Recognition of a bacterial thioesterase by a helical minibinder

The target was a bacterial protein of the thioesterase family. Its binding site was a largely helical surface, with exposed nonpolar side chains bordered by polar and charged ones, and the binder was a 74-residue miniprotein. All structures and outcomes described here were computed, and no affinity was measured.

Target sequence: MNETEKEALLQMVIEQFIPFNQMLGIRYVPGNPLLVSIENRPELVGNERRKMLHGGVIATLLDVAGGMAILKNFLDTNDVHSRADMAEKMVRVATIDLRVDYLRPGIGERFTAKAEIIRPGKRVTVTRMELHNEEDVLLALGTGTYAV

Starting binder sequence: GPPNEREVFLMKLDAFDDFMARLAAIRDSGVGGGEAERRAAAAFRRFQREVEPLRRLLVDAELRRAARDDDRSQ

The predicted pose of the binder on its target:
């Protein structure tokens, strides 16, 4: 799979395959490490007076970034040998634990999460995530543990 | 019976592969500019229509399995 096809697949999985991502408006952003973003809007605000992004939306964005970093790694390492193999690997990925440290108020117009694998494993993979706003202010940290 | 999660994911991948094949056909046809963009947009909308029902099918199947497992975990 060439890089153009890989990018297209990642985008479609993030933006079109998962109804919760589509409801929230989560977008794939090409990058290394993998990036996902969301535009702020009234429905996503948890604190209306301060227009703060809901903490649950922050957690979801971090979790999506973490899980998709694992998919990207499957593609980058050529461990996927068929569509059936890809489907099998993807359905096995499940969040075991997600820790979120909320560092600053979720204020901004656009929020971007990045994730990287910090401990690969045969059955369990650990990722680290960061969330920034459009001014590159670090708003939250995440650590994800995923069955694979 | 209803497809499992792996089979639903495969159906979504089939739709993606069809979409990519349609984009390749547009490039191979030699059409350019606005016509190429219109055909690509149509291919994408077709892809979206194919995937949309598959998203709900997976969620519904998983919810039914979870409910049965809870009933039997007693």
């Amino acid at each position: 799979m060439n890089e153009t096809e890989k990018e297209a697949l990642l985008q479609m999985v993030i933006e079109q395959f998962i109804p919760f991502n589509q409801m929230l408006g989560i977008r794939y952003v090409p990058g290394n490490p993998l990036l996902v973003s969301i535009e702020n809007r009234p429905e996503l605000v948890g604190n209306e007076r301060r227009k703060m992004l809901h903490g649950g939306v922050i957690a979801t964005l971090l979790d999506v970034a973490g899980g998709m970093a694992i998919l990207k790694n499957f593609l980058d390492t050529n461990d996927v040998h068929s569509r059936a193999d890809m489907a099998e690997k993807m359905v096995r990925v499940a969040t075991i634990d997600l820790r979120v440290d909320y560092l600053r108020p979720g204020i901004g117009e656009r929020f971007t999460a990045k994730a990287e694998i910090i401990r690969p494993g045969k059955r369990v993979t650990v990722t680290r995530m960061e969330l920034h706003n459009e001014e590159d202010v670090l708003l939250a940290l995440g650590t994800g543990t995923y069955a694979v | 019976g209803p497809p499992n999660e792996r089979e639903v994911f495969l159906m979504k991948l089939d739709a993606f592969d069809d979409f990519m094949a349609r984009l390749a056909a547009i490039r191979d046809s030699g059409v350019g500019g606005g016509e190429a963009e219109r055909r690509a947009a149509a291919a994408f909308r077709r892809f979206q229509r194919e995937v949309e029902p598959l998203r709900r099918l997976l969620v519904d199947a998983e919810l039914r399995r979870a409910a049965r497992d809870d009933d039997r975990s007693q």

In the starting model, the binder's first helix laid Phe9 against target Phe17, Ala87 and Met90, Leu13 against target Arg83 and Met86, and Phe16 against target Ala8, Leu9 and Met12. Binder Asp17 formed a salt bridge with target Arg83. From the second helix, Phe44 and Phe47 met target Met12 and Gln16, while Arg55 reached the stretch from target Gln16 to Gln22. Each trial mutated the working design, the best binder so far, and was compared with it.

Trial 1 combined p.Lys12Tyr, p.Leu13Gln and p.Arg55Ser and was predicted to be strongly deleterious. Binder Lys12 and Arg55 had both lain against target Phe17, hydrogen bonding to the backbone of target Phe17 and Gln16, respectively. The variant could not be placed reliably. Making Leu13 polar beside target Met86 may have added to the cost of altering those side chains, and the starting design was kept.

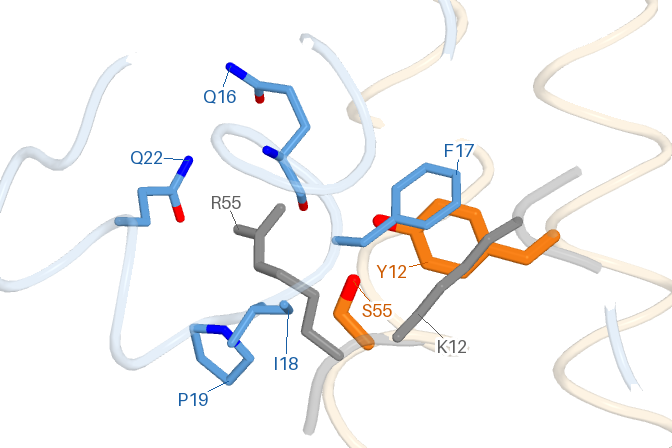
The p.Arg55Ser and p.Lys12Tyr mutations are overlaid on the earlier pose near target Gln16, Phe17, Pro19 and Gln22, with old side chains gray, new ones orange and target residues blue. Throughout, dashed lines are the polar contacts of just the one model drawn; only those that persist from model to model count as bonds in the text.

In trial 2, p.Gly1Ser, p.Lys12Leu and p.Arg27Ala greatly increased predicted affinity. Binder positions 1 and 27 made no steady target contact before or after. Leu12 gave up the lysine's backbone hydrogen bond but still packed on target Phe17, plausibly a better match for an aromatic ring because leucine has no charge to bury. Binder Phe9 also exchanged target Phe17 for Ile18 and Val91. The gain could not be assigned to one mutation, and all three entered the working design.

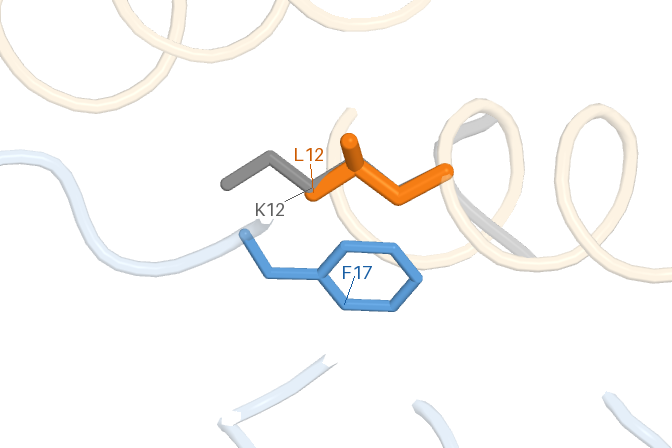
Binder p.Lys12Leu is shown beside target Phe17.

Trial 3 paired p.Arg6Asn with p.Arg55Phe, and the predicted effect was strongly negative. Binder Arg6 had rested on target Ala87, while Arg55 had packed along target Phe17, Pro19 and Gln22. No dependable pose emerged. A phenyl ring offers nonpolar surface but cannot reproduce arginine's hydrogen bond to the target Gln16 backbone, which may have contributed.

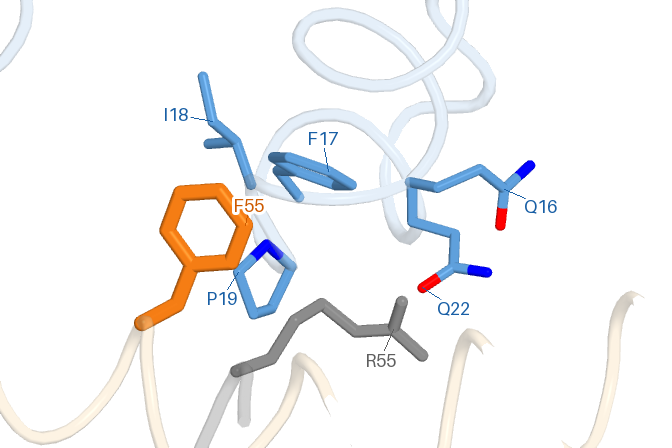
Binder p.Arg55Phe is shown with target Gln16, Phe17, Pro19 and Gln22.

The variant of trial 4, carrying p.Phe9Leu, p.Gln48Asn and p.Val59Pro, was expected to be a much weaker binder. Leu9 kept target Ala87 and Met90 but lost Ile18 and Val91, suggesting that it was too small to span the patch. Pro59 lost the valine's contact with target Pro19 and may also have distorted the second helix, since proline lacks a backbone amide hydrogen. Binder position 48 only grazed target Gln16 in either form.

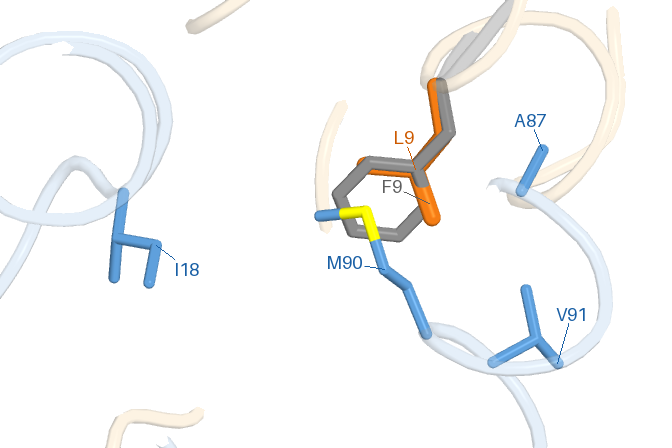
Binder p.Phe9Leu is shown among target Ile18, Ala87, Met90 and Val91.

Trial 5 introduced p.Leu12Met and p.Val51Met, which together were expected to hurt considerably. Binder Leu12 had packed on target Phe17 and Val51 on target Gln16, but the variant had no convincing binding mode. Both replacements were nonpolar, so the difficulty may have lain in fitting longer, more flexible chains where branched ones had sat.

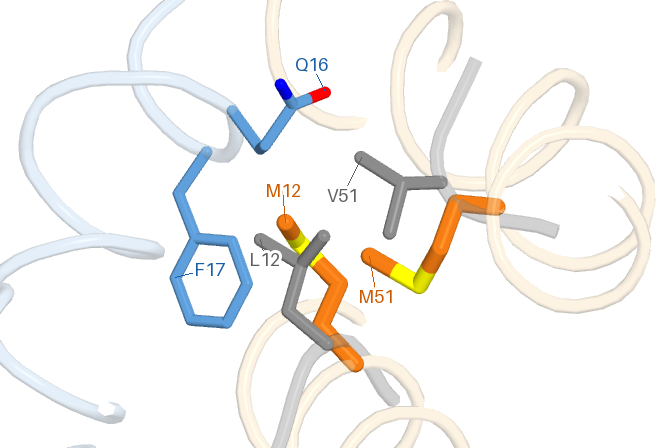
Binder p.Val51Met and p.Leu12Met are superposed on the earlier pose by target Gln16 and Phe17.

For trial 6, p.Arg6Val, p.Asp17His and p.Met20His were predicted to be highly deleterious. The original binder residues had met target Ala87, Arg83 and Ala8, respectively, and the variant's position was uncertain. Histidine removed a negative charge that had lain close to target Glu5, but also the one that paired with target Arg83. Losing that salt bridge, along with the nonpolar Met20, was a possible cause.

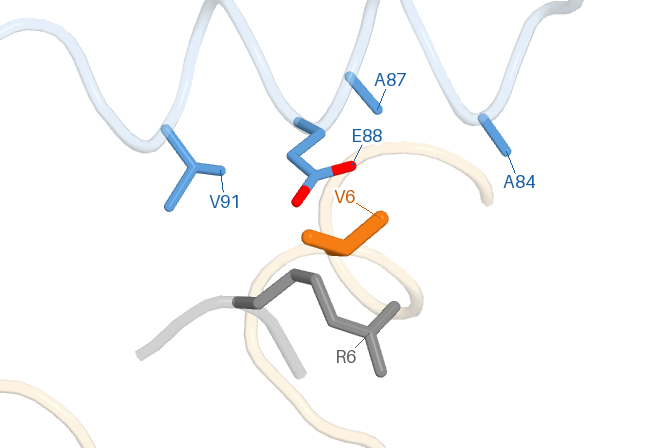
Binder p.Arg6Val is shown near target Ala84, Ala87, Glu88 and Val91.

With p.Leu12Met and p.Phe44Leu in trial 7, predicted affinity fell sharply. Binder Leu12 had covered target Phe17, and Phe44 had lain on target Met12. Aromatic rings pack well against methionine's polarizable sulfur, and leucine may have been a poor substitute. However, no reliable complex was obtained, and Met12 in the binder could equally have been responsible.

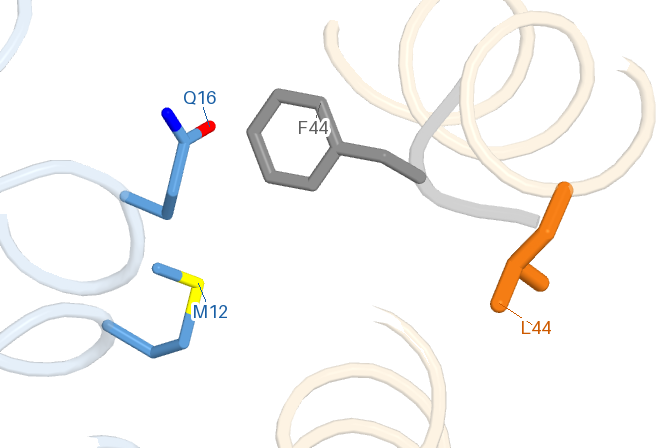
Binder p.Phe44Leu is overlaid on the earlier pose beside target Met12 and Gln16.

Trial 8 joined p.Phe47Trp to p.Arg55Ser, with a large negative predicted effect. Trp47 retained target Met12 and Phe17 but no longer packed on Gln16. Ser55 hydrogen bonded to the backbone of target Gln16 and Phe17 and touched Pro19, yet lost the arginine's packing on Phe17 and Gln22. Binder Phe9 also slipped from target Ile18 to Phe17. Backbone hydrogen bonding was apparently not enough to preserve the fit.

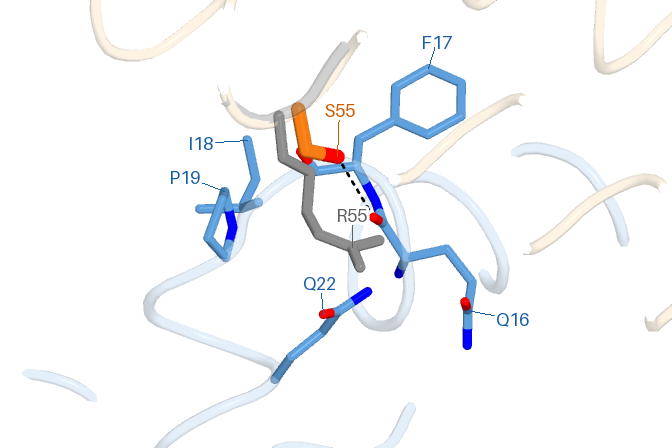
Binder p.Arg55Ser is shown alongside target Gln16, Phe17, Pro19 and Gln22.

In trial 9, p.Glu5Asp and p.Phe16Asn were expected to give a far weaker binder. Binder Glu5 had only brushed target Val91, whereas Phe16 had nestled among target Glu5, Ala8, Leu9 and Met12. The variant found no trustworthy pose. Putting a small polar amide on that mostly nonpolar surface seemed the likelier cause, although the mutations were not separated.

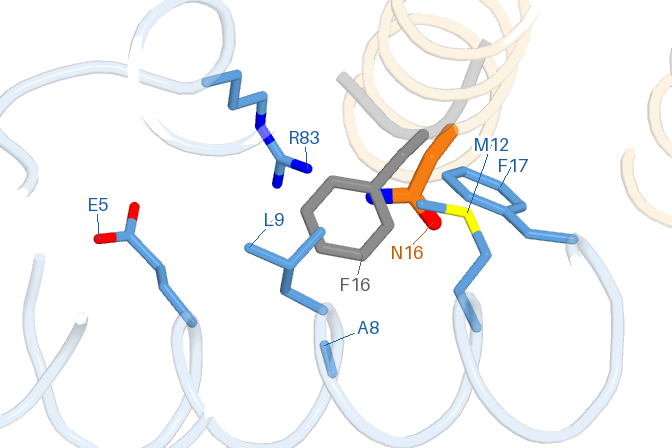
Binder p.Phe16Asn is shown with target Glu5, Ala8, Leu9 and Met12.

Trial 10 brought together p.Phe9Tyr, p.Asp17His and p.Gln48Arg and was predicted to be severely deleterious. Binder Phe9 had occupied the patch of target Ile18, Ala87, Met90 and Val91, whose side chains offered a tyrosine hydroxyl no good partner. The salt bridge from binder Asp17 to target Arg83 was also forfeited, while Gln48 had scarcely reached target Gln16. Without a reliable pose, these costs remained inferences.

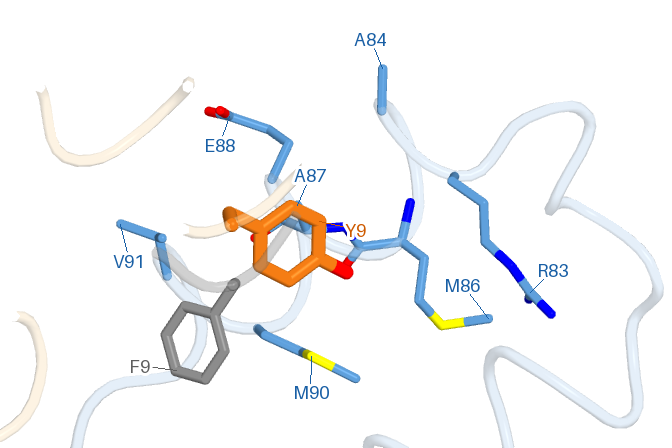
Binder p.Phe9Tyr is superposed on the earlier pose near target Ala87, Met90 and Val91.

Predicted affinity decreased steeply in trial 11, which combined p.Leu13Lys and p.Val51Met. Binder Leu13 had packed on target Arg83, Met86 and Ala87, and Val51 on target Gln16. The new complex was poorly defined. Lysine would have brought a positive charge into a nonpolar contact beside an arginine; like the earlier glutamine, it probably suited this position less well than leucine.

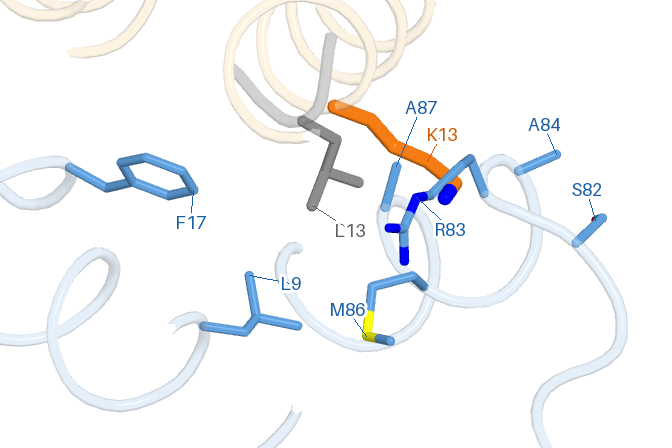
Binder p.Leu13Lys is overlaid on the earlier pose among target Phe17, Arg83, Met86 and Ala87.

The p.Arg6Ile and p.Met20Arg mutations of trial 12 were expected to hurt badly. Binder Arg6 had touched target Ala87 and Met20 target Ala8, and no credible pose survived their replacement. An alanine methyl group offers nothing to a charged arginine at position 20. Isoleucine might have suited target Ala87, however, and the old contacts did not reveal its part in the result.

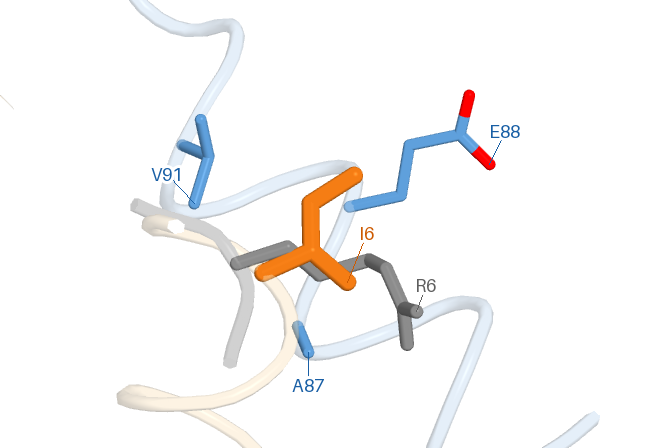
Binder p.Arg6Ile is shown near target Ala87, Glu88 and Val91.

Trial 13, with p.Phe9His and p.Asp17Glu, had a strongly negative predicted effect. Histidine placed a smaller, more polar ring where binder Phe9 had met target Ile18, Ala87, Met90 and Val91. Glutamate preserved the charge facing target Arg83, making position 9 the more plausible source of the loss, though the variant's pose was too uncertain to tell.

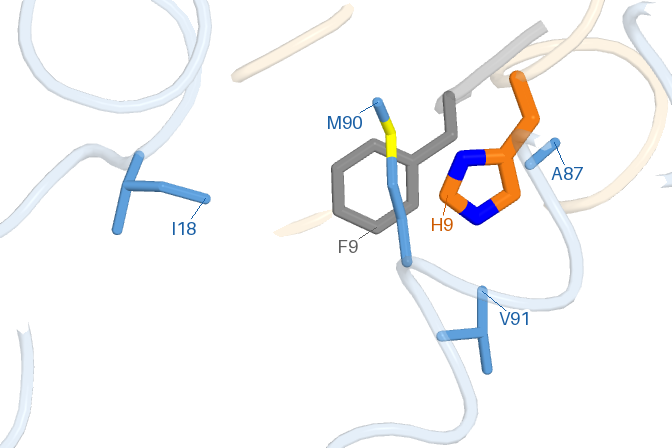
Binder p.Phe9His is laid onto the earlier pose among target Ile18, Ala87, Met90 and Val91.

In trial 14, p.Leu12Ala and p.Phe44Ile were predicted to be markedly deleterious. Both reduced a binder side chain that had covered a nonpolar target residue, Phe17 for Leu12 and Met12 for Phe44. The variant could not be positioned with confidence, perhaps because too little packing surface remained across the two helices.

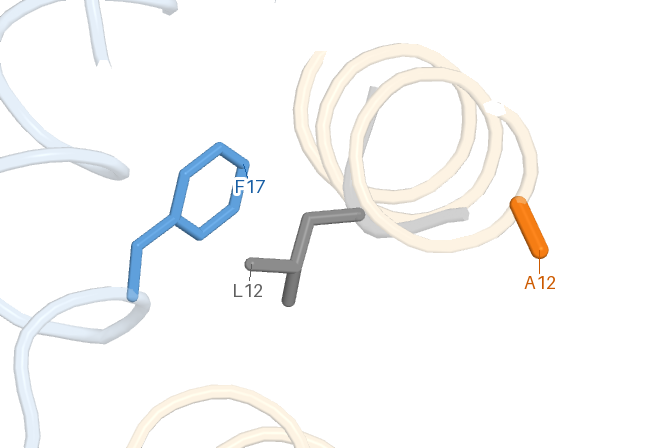
Binder p.Leu12Ala is superposed on the earlier pose next to target Phe17.

A much weaker binder was expected from trial 15, which combined p.Phe9Val, p.Phe44Met and p.Phe47Met. Binder Phe9 had served the patch around target Met90, Phe44 had met target Met12, and Phe47 had spanned target Met12, Gln16 and Phe17. No clear binding mode remained. All the replacements were hydrophobic, suggesting that ring size and shape mattered at one or more of these positions.

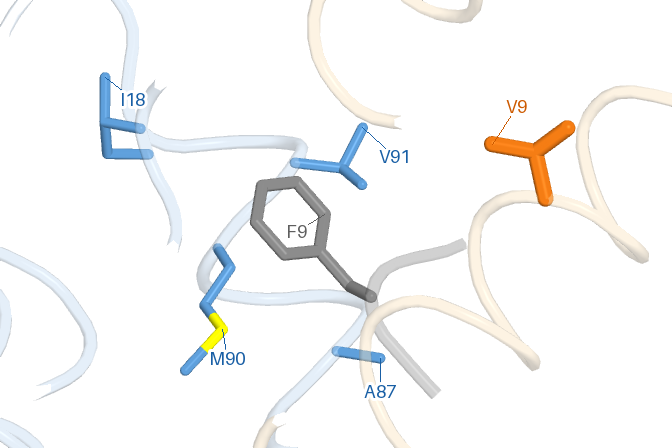
Binder p.Phe9Val is overlaid on the earlier pose by target Ile18, Ala87, Met90 and Val91.

Trial 16 introduced p.Phe9Ile and p.Asp17Gln, and predicted affinity dropped substantially. Isoleucine lacked the reach with which binder Phe9 had bridged target Ile18 and Val91, and neutral glutamine could not form the aspartate's salt bridge to target Arg83. Either could have accounted for the absence of a reliable pose.

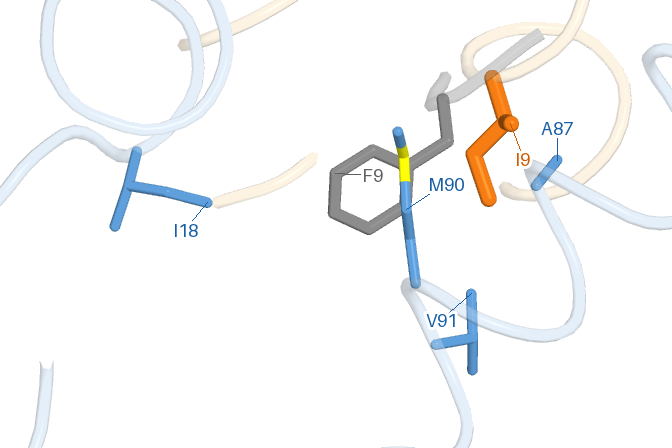
Binder p.Phe9Ile is laid onto the earlier pose with target Ile18, Ala87, Met90 and Val91.

The pairing of p.Leu12Met and p.Phe16Val in trial 17 was expected to hurt greatly. Valine was probably too short to cover target Ala8, Leu9 and Met12 as binder Phe16 had. The pose was again unresolved, as with every variant that offered methionine to target Phe17 from position 12, although that mutation was never tried alone.

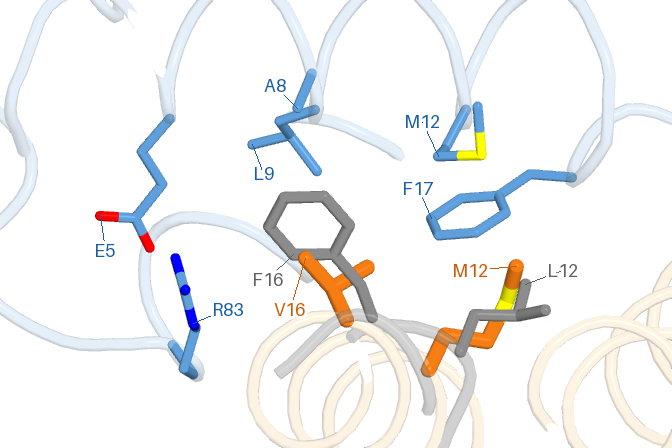
Binder p.Phe16Val and p.Leu12Met are superposed on the earlier pose near target Ala8, Leu9, Met12 and Phe17.

Trial 18 combined p.Leu12Lys, p.Asp17Glu and p.Arg55Thr and was predicted to be deleterious, though less so than the preceding variants. Binder Lys12 regained its hydrogen bond to the target Phe17 backbone, and Glu17 kept the salt bridge to target Arg83. Thr55 retained only target Pro19, losing the Gln16 hydrogen bond and the packing on Phe17 and Gln22. Binder Phe9 again moved from target Ile18 to Phe17. The lost packing may have outweighed the restored hydrogen bond, and the trial 2 design remained the working design.

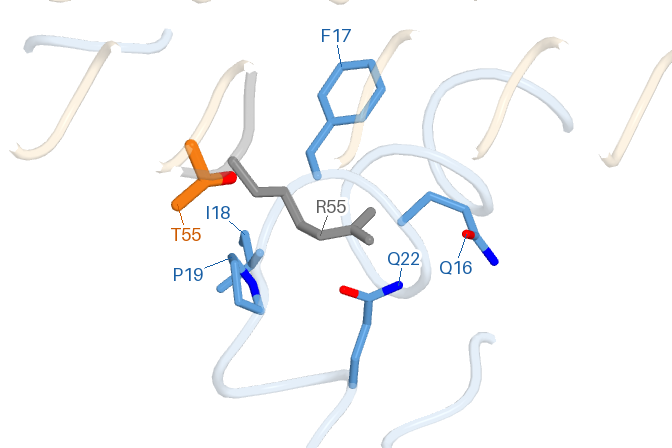
Binder p.Arg55Thr is shown with target Gln16, Phe17, Pro19 and Gln22.

In trial 19, p.Ala42Glu and p.Glu62Gln were predicted to be beneficial. Neither position, both in the binder's second helix, made steady contact with the target before or after. Elsewhere, binder Leu13 gained packing on target Phe17, and Met20 on target Glu5. The contacts did not explain how the mutations produced this apparently indirect effect. Both were carried forward.

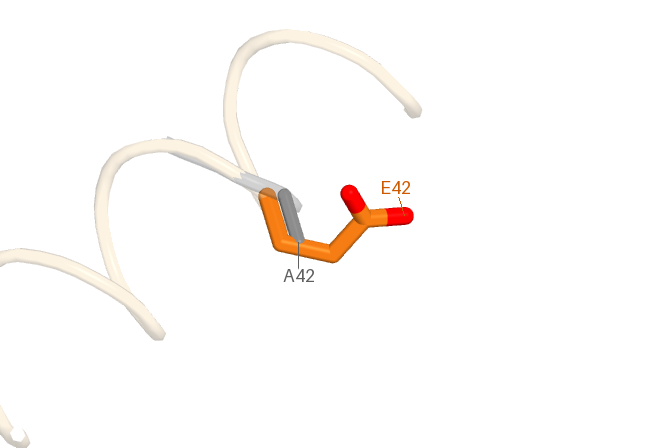
Binder p.Ala42Glu is shown, with no target residue close enough to be drawn.

The trial 19 variant was the best design overall, carrying p.Gly1Ser, p.Lys12Leu, p.Arg27Ala, p.Ala42Glu and p.Glu62Gln. Its interface was modelled with confidence, and it was expected to be a much stronger binder than the starting design.

Final binder sequence: SPPNEREVFLMLLDAFDDFMARLAAIADSGVGGGEAERRAAEAFRRFQREVEPLRRLLVDAQLRRAARDDDRSQ

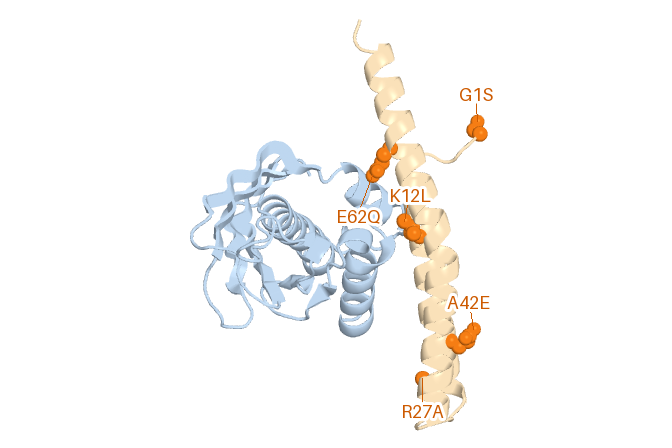
The final complex is shown with the target pale blue, the binder pale orange and the side chains that differ from the start as orange spheres.

Although mutations were always tested in groups, the predictions consistently favored well-fitted nonpolar packing. They favored phenylalanine at binder position 9 for target Ile18, Ala87, Met90 and Val91, at 16 for target Ala8, Leu9 and Met12, and at 44 and 47 around target Met12. Leucines at 12 and 13 suited target Phe17 and Met86, supported by Met20 on target Ala8 and Val51 on target Gln16. Target Arg83 was best met by acidic side chains, Asp14 and Asp17 in the final binder, and the stretch from target Gln16 to Gln22 by Arg55, which both packed and hydrogen bonded. The predictions disfavored variants that shrank or enlarged the aromatic residues, put polar groups on the nonpolar patches, removed the negative charge at position 17, replaced Arg6 or Arg55, or placed proline in the second helix.